Client: Which surface of the target does the binder cover?

Consultant: It covers an exposed strand and a neighboring patch of helix and loop on an SH3 domain-containing protein from Microbacteriaceae. Every structure and binding effect here is inferred by computation, not observed.

Client: The target sequence is: MRRATLTHTYQSPTGSPLQLRRGDTVHVGSADHPRPGFEFVLTADGHGWVPTRHLTNDRPAAVIRFAYDTTELDATIGDRITVIVDDPHVGQSWCRTPDGREGWLPRDILG

The starting minibinder, 81 residues long, is: LKNVVVEVESDELNDKTVKEIKKRIEKLGVKGAKLEYEVDEEGEKTLKITVKKTKNPDAALIILEVVREIVREFYIDLNES

Predicted structure:
């Protein structure tokens, strides 16, 4: 099992995270602070950041090509977490906290 | 062209699940994957999936999706180059 200790506190953006399935339609919106490799998307249920390669090329309406959960964790410096998926392509890892919460964290704060 | 390496650790790996993973990724368009399944002296089960110089831009995402469907408890190290 791969474990890491956070080197920084991280507070995820507020909002309603999305569990997007293959075939879902999203609106690709604008954001003041773009994230390289991601698109800011909106649905009736909320908004979140989705890797560009998970979307078709159509704009402003795009279709999800591969399922994606936009959930981001909140975490405190020194927290020990389990790394489930390490994705250097987008600079994030899908992690599990000791209390069972799962979500994305930036790779650069995982010690 | 990209190289894709996915490393998986899971107690649910065995010859049957590894064979199913290979069949599924090939069916979904990932050609030429090399699957190296090992069990160490401690009984830890690992699978290394390598696809060299793939023309399929979705190879990494297809492999990830198949692995998550077939094994429940896992660790994945996903690398593209």
């Amino acid at each position: 099992m791969r474990r890491a200790t956070l080197t920084h506190t991280y507070q995820s953006p507020t909002g309603s995270p999305l569990q997007l399935r293959r075939g879902d339609t999203v609106h690709v919106g604008s954001a003041d602070h773009p994230r390289p490799g991601f698109e800011f998307v909106l649905t009736a249920d909320g908004h979140g950041w989705v890797p560009t390669r998970h979307l078709t090329n159509d704009r402003p309406a795009a279709v999800i090509r591969f399922a994606y959960d936009t959930t981001e964790l909140d975490a405190t410096i020194g927290d020990r977490i389990t790394v489930i998926v390490d994705d250097p392509h987008v600079g994030q890892s899908w992690c599990r906290t000791p209390d069972g919460r799962e979500g994305w964290l930036p790779r650069d704060i995982l010690g | 062209l990209k190289n894709v390496v996915v490393e998986v650790e899971s107690d649910e790996l065995n010859d049957k699940t590894v064979k199913e993973i290979k069949k599924r990724i090939e069916k979904l368009g990932v050609k030429g994957a090399k699957l190296e399944y090992e069990v160490d002296e401690e009984g830890e089960k690992t699978l290394k999936i390598t696809v060299k110089k793939t023309k399929n831009p979705d190879a990494a995402l297809i492999i990830l999706e198949v692995v998550r469907e077939i094994v429940r408890e896992f660790y994945i190290d996903l690398n593209e180059s």

How do they meet?

Consultant: The binder's fourth strand pairs with the target's strand around Ile84 and Asp86. Its second helix rests against the target's Arg53, His54, Phe66 and Val85, and its acidic residues reach several target arginines. At each step, we compare a swap in the binder with the template, the best design so far.

Client: What is the expected outcome of V8I?

Consultant: Binding is likely much improved, so Ile8 enters the template. Neither valine nor isoleucine at this first-strand position touches the target steadily. Next door, the binder's Glu9 trades a hydrogen bond to the target's Met1 backbone for a salt bridge with Arg2, and the binder's Leu78 settles against the target's Asp87. The extra methylene may act indirectly by adjusting the binder's own packing.

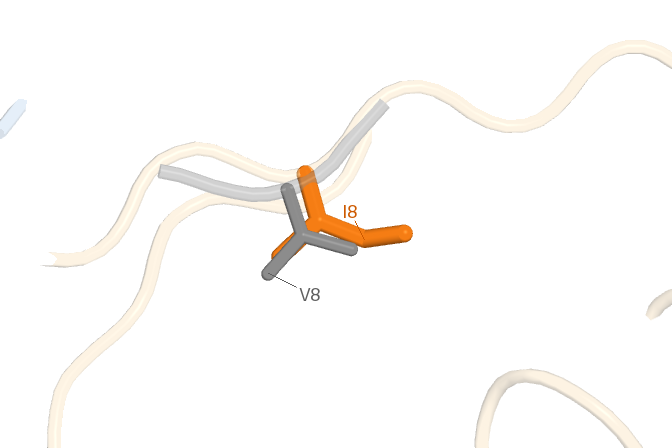
V8I has no target residue close enough to draw; close-ups show the old side chain in gray, the new in orange and target residues in blue. The close-ups each come from a single predicted structure, whose polar contacts are dashed; a bond that most other predictions lack is treated as absent in the text.

Client: Is K31L worth making?

Consultant: Probably not. Binding is predicted to fall sharply, and the variant cannot be placed reliably on the target. Lys31 sits in a loop with no steady target contact, so the interface doesn't explain the loss.

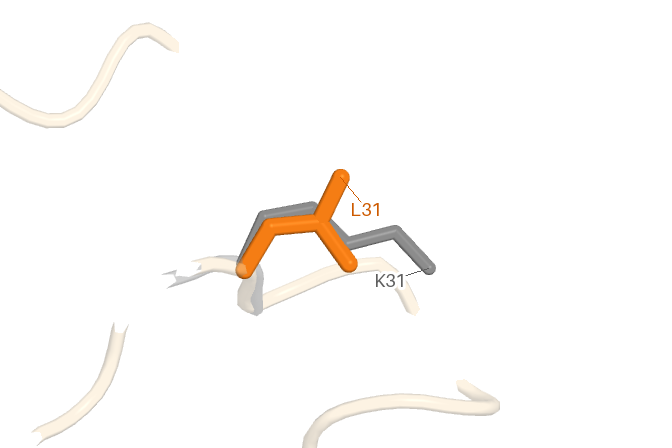
K31L is overlaid on the template's pose, with no target residue near enough to show.

Client: Does E73R give the target a stronger partner?

Consultant: No, a much weaker one is predicted. Glu73, in a binder loop, forms a salt bridge with the target's Arg96, while arginine holds no steady contact. The binder shifts, its Glu9 loses the target's Arg2, and its Tyr75 leaves Arg2 and Val83. Turning attraction into repulsion plausibly unsettles this whole end of the interface.

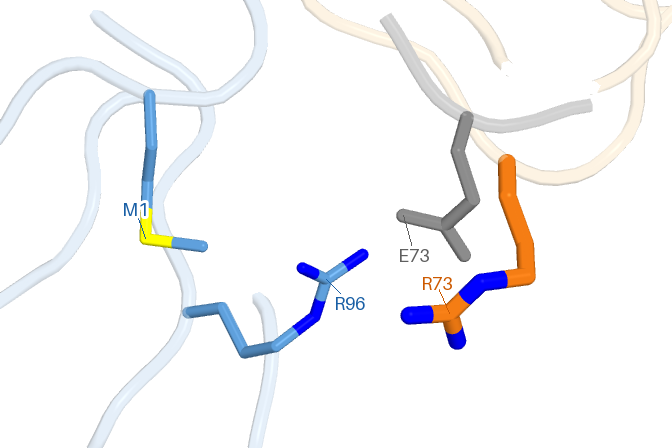
E73R is shown with the target's Met1 and Arg96.

Client: True or false: the Y75D variant and the template bind about equally.

Consultant: False; the variant is predicted to bind far worse. Tyr75, on the fourth strand, lies against the target's Arg2, Val83 and Asp86, whereas aspartate leaves the binder's position uncertain. An acid may be unwelcome beside a nonpolar valine and another acid.

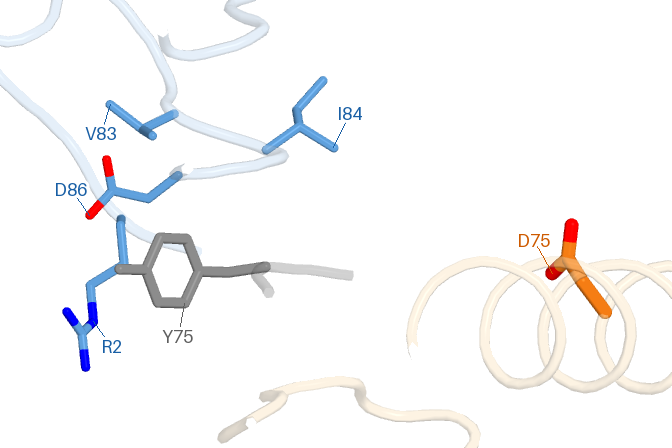
Y75D is overlaid on the template's pose beside the target's Arg2, Val83, Ile84 and Asp86.

Client: Is the R68I variant predicted to be the better binder?

Consultant: No, it is predicted to be far worse, with no dependable binding arrangement. Arg68, on the second helix, only grazes the target's Val85, which hardly accounts for that. Isoleucine branches close to the backbone and might suit the helix less well.

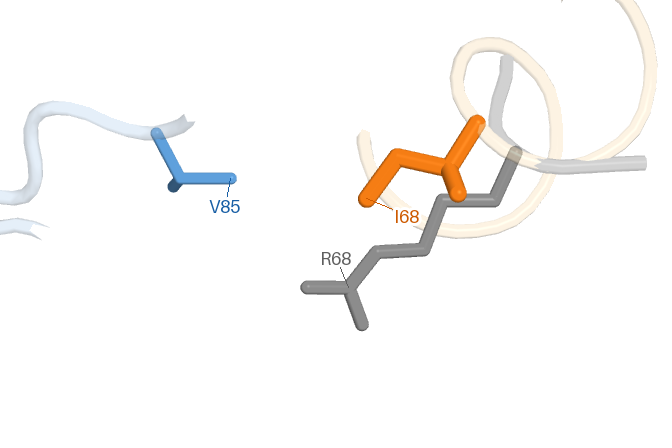
R68I is overlaid on the template's pose near the target's Val85.

Client: What should I expect from E80T?

Consultant: Binding is likely comparable, so the template keeps Glu80. This fourth-strand glutamate forms a salt bridge with the target's Arg53 but also lies near its Asp87. Threonine gives up both attraction and repulsion, which may cancel, and the binder's Leu78 gains contact with the target's Val85.

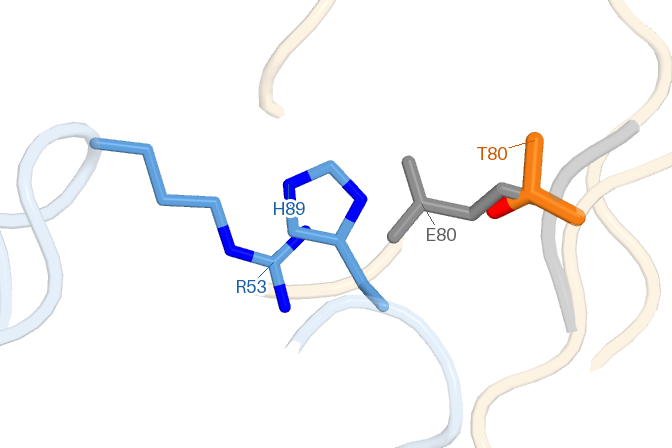
E80T is shown with the target's Arg53 and His89.

Client: I'm thinking about Y75S. Worth it?

Consultant: Probably not; a steep drop in binding is predicted. Tyrosine's packing against the target's Arg2, Val83 and Asp86 gives way to an unresolved arrangement. Serine is neutral, so charge cannot be the whole problem here. Perhaps short polar side chains suit this partly nonpolar spot poorly.

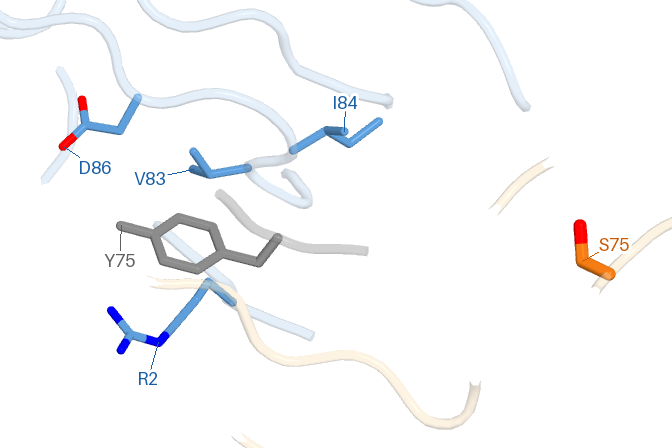
Y75S is overlaid on the template's pose beside the target's Arg2, Val83, Ile84 and Asp86.

Client: Would L78R make a stronger partner?

Consultant: No, a far weaker one is expected, with no clear fit on the target. Leu78, on the fourth strand, hydrogen-bonds backbone to backbone with the target's Asp86 and rests against Asp87. Those acids might seem to invite arginine, but its long, charged side chain may be hard to accommodate where the strands pair.

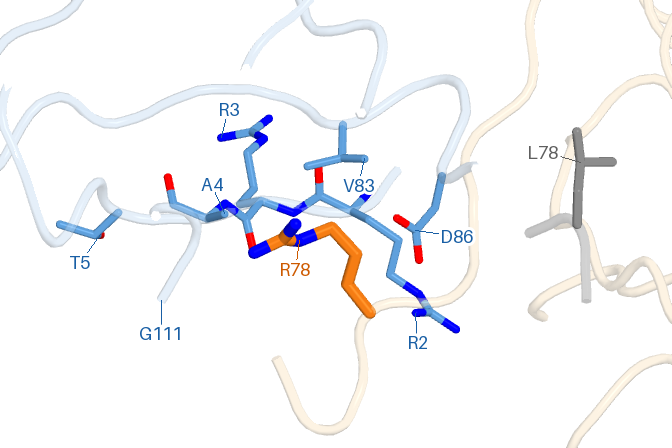
L78R is overlaid on the template's pose with the target's Arg2, Arg3, Ala4, Thr5, Val83, Asp86 and Gly111.

Client: My claim is that I70L leaves binding about the same. True or false?

Consultant: False; the variant is predicted to bind better, and Leu70 joins Ile8 in the template. Neither side chain at this second-helix position contacts the target steadily, so the interface offers no explanation. Leucine generally favors helices more than isoleucine does and may steady this one.

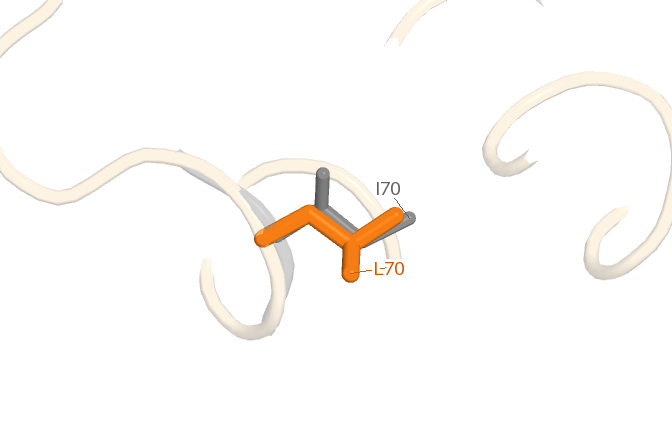
I70L is shown with no target residue close enough to draw.

Client: Does Y75L come out as the better binder?

Consultant: No, it is predicted to be much worse. In this template, Tyr75 touches the target's Arg2, Val83, Ile84 and Asp86; with leucine, no convincing complex emerges. Being nonpolar is apparently not enough, and leucine's branched shape may fit badly.

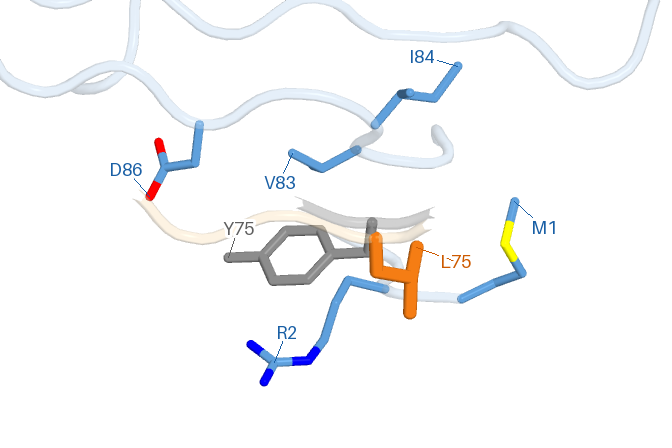
Y75L is overlaid on the template's pose beside the target's Met1, Arg2, Val83, Ile84 and Asp86.

Client: Give me the expected outcome of N79D.

Consultant: Binding is likely badly impaired. Asn79, on the fourth strand, just brushes the target's Pro88, and aspartate has no steady contact. Along the same strand, Tyr75 loses its packing on the target's Asp86, and Ile76 its packing on Val85. Extra negative charge near the target's Asp86 and Asp87 may loosen the strand.

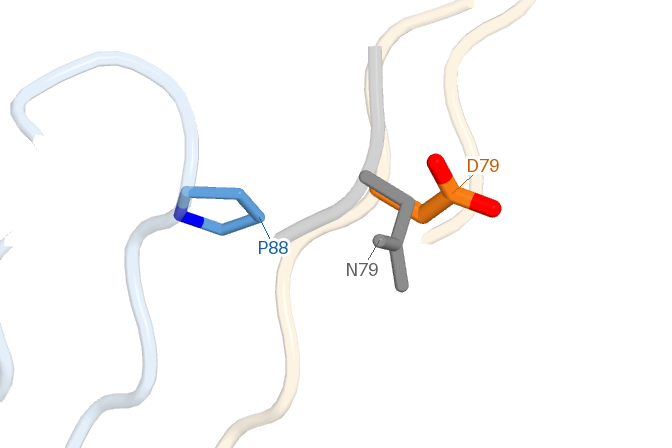
N79D is shown with the target's Pro88.

Client: Is D77S worthwhile?

Consultant: Probably, yes. A gain in binding is predicted, and Ser77 goes into the template. Asp77, on the fourth strand, sits close to the like charge of the target's Asp86, which neutral serine touches only lightly. The binder's Glu80 also ends its close approach to the target's Asp87. Relief of repulsion seems to outweigh Tyr75 losing contact with the target's Ile84.

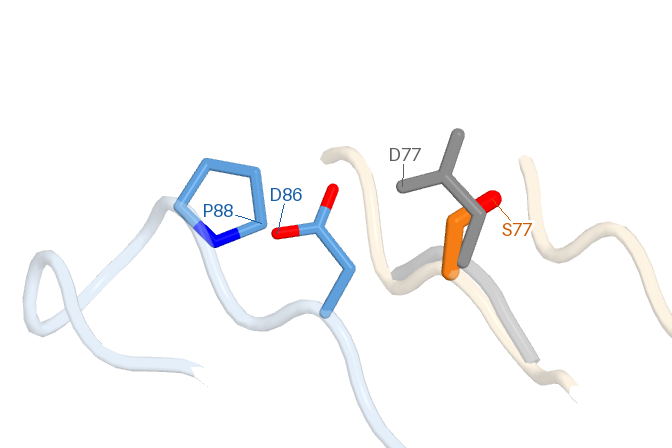
D77S is shown with the target's Asp86 and Pro88.

Client: Does the target get a stronger partner with D58T?

Consultant: No, the prediction is a much weaker one that finds no settled position. Asp58, in a binder loop, forms a salt bridge with the target's Arg65 and leans on Phe66. Threonine is similar in size but uncharged, which suggests the charge matters.

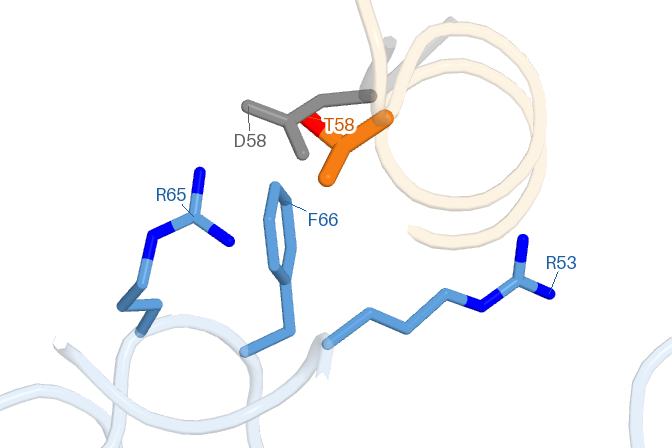
D58T is overlaid on the template's pose with the target's Arg53, Arg65 and Phe66.

Client: The D58W variant binds about as well as the template. True or false?

Consultant: False; it is predicted to bind far worse, again without a reliable placement. Tryptophan could in principle stack on the target's Phe66 or Arg65, but it cannot replace aspartate's salt bridge. Both swaps here point to a need for negative charge.

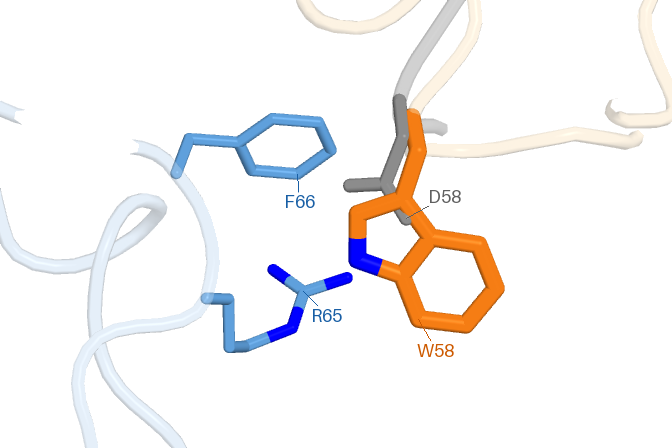
D58W is overlaid on the template's pose with the target's Arg65 and Phe66.

Client: Is the E9D variant predicted to bind better?

Consultant: No, it is predicted to be comparable, and Glu9 stays. The shorter acid on the first strand loses the salt bridge to the target's Arg2, and the binder's Glu80 drifts back toward the target's Asp87. That bridge appears dispensable, so it may not explain the earlier gain from V8I.

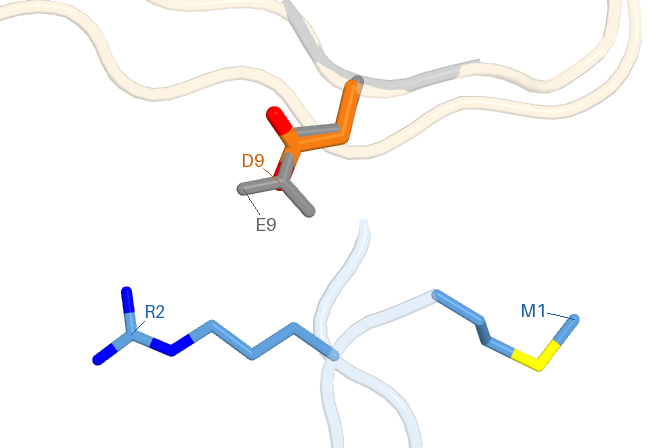
E9D is shown with the target's Met1 and Arg2.

Client: How is L78F expected to fare?

Consultant: Binding is likely impaired, though less severely than with arginine. Phenylalanine keeps leucine's backbone hydrogen bonding to the target's Asp86 and its packing on Asp87, so the contacts don't reveal the cause. With both larger replacements losing ground, space may be limited.

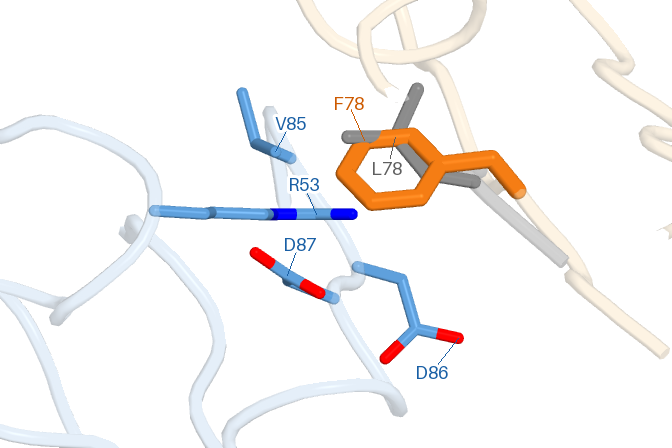
L78F is shown with the target's Arg53, Val85, Asp86 and Asp87.

Client: Would F74L be worth it?

Consultant: Not for binding; no real change is expected, so Phe74 remains. Either side chain at this loop position rests on the target's Ile84, suggesting that nonpolar contact suffices without a ring. The binder's Arg68 also settles on the target's Val85, while its Glu80 nears the target's Asp87.

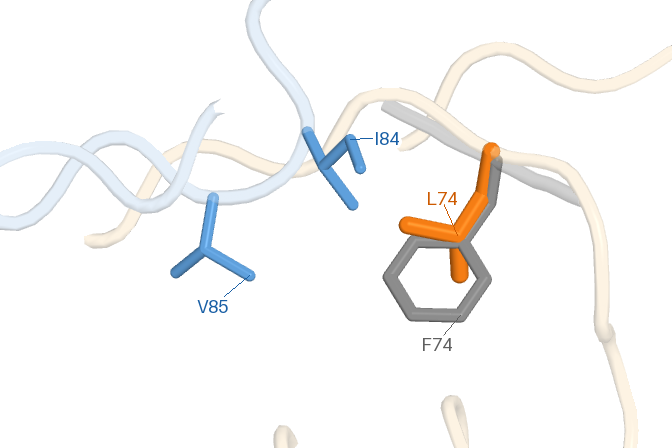
F74L is shown with the target's Ile84 and Val85.

Client: Does L61A offer the target a stronger partner?

Consultant: No, a much weaker one is predicted. Leu61 reaches from the second helix to the target's Arg53, His54 and Phe66, while alanine touches only Phe66. The binder's Glu65 gains a hydrogen bond to the target's Ala67 backbone, but that apparently cannot make up for the emptied space.

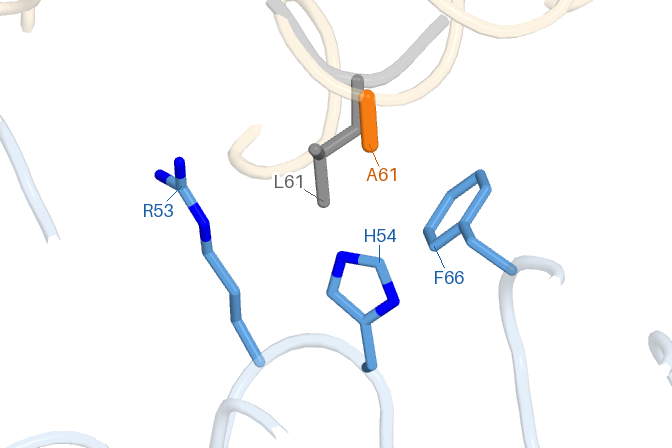
L61A is shown with the target's Arg53, His54 and Phe66.

Client: True or false: Y75A leaves binding about equal.

Consultant: True, about equal in the prediction, so the template keeps Tyr75. Alanine still touches the target's Arg2 but gives up Val83 and Asp86, and the binder's Glu80 edges toward the target's Asp87. The ring thus seems unnecessary here. Alanine may avoid both the polarity of aspartate and serine and the branching of leucine, but the contacts don't settle this, and those swaps were on earlier templates lacking Ser77.

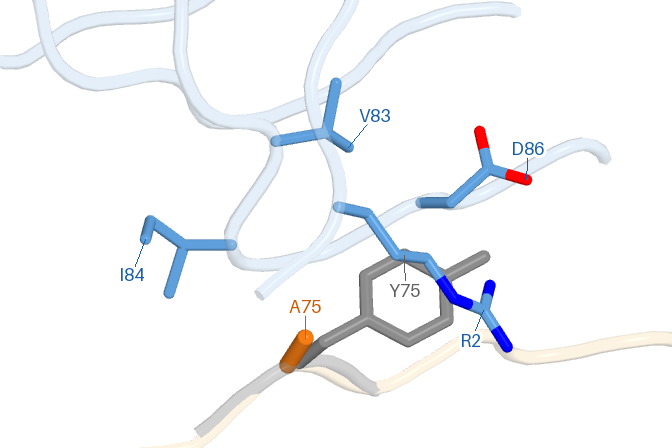
Y75A is shown with the target's Arg2, Val83, Ile84 and Asp86.

Client: Which design is best overall?

Consultant: The one carrying V8I, I70L and D77S. It is predicted to bind far better than the start, with a confidently modelled interface.

Its sequence is: LKNVVVEIESDELNDKTVKEIKKRIEKLGVKGAKLEYEVDEEGEKTLKITVKKTKNPDAALIILEVVRELVREFYISLNES

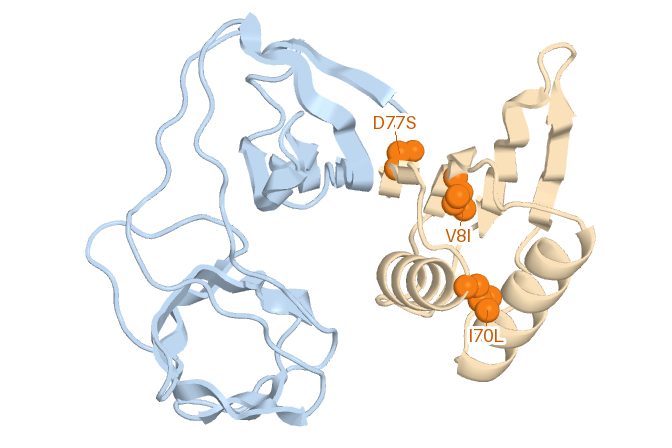
The final complex shows the target in pale blue, the binder in pale orange and the changed side chains as orange spheres.

Client: So what does this target want from a binder?

Consultant: The predictions favor a strand pairing with the target's Ile84 and Asp86 through the backbones of the binder's Ile76 and Leu78. Along it, they prefer leucine at 78 to larger side chains, and neutral residues at 77 and 79, near the target's Asp86 and Asp87. Position 75 accepts tyrosine or alanine, while aspartate, serine and leucine fare badly.

They also favor Leu61 filling the patch of target Arg53, His54 and Phe66, phenylalanine or leucine at 74 against the target's Ile84, and acids at 58 and 73 facing its Arg65 and Arg96. The salt bridges from the binder's Glu9 and Glu80 each look more expendable.

Where the binder has little or no target contact, the predictions prefer Ile8 and Leu70 and the retention of Lys31 and Arg68. At the interface, they argue against shrinking Leu61, losing the negative charge at 58, reversing it at 73, or bringing acids up to the target's own.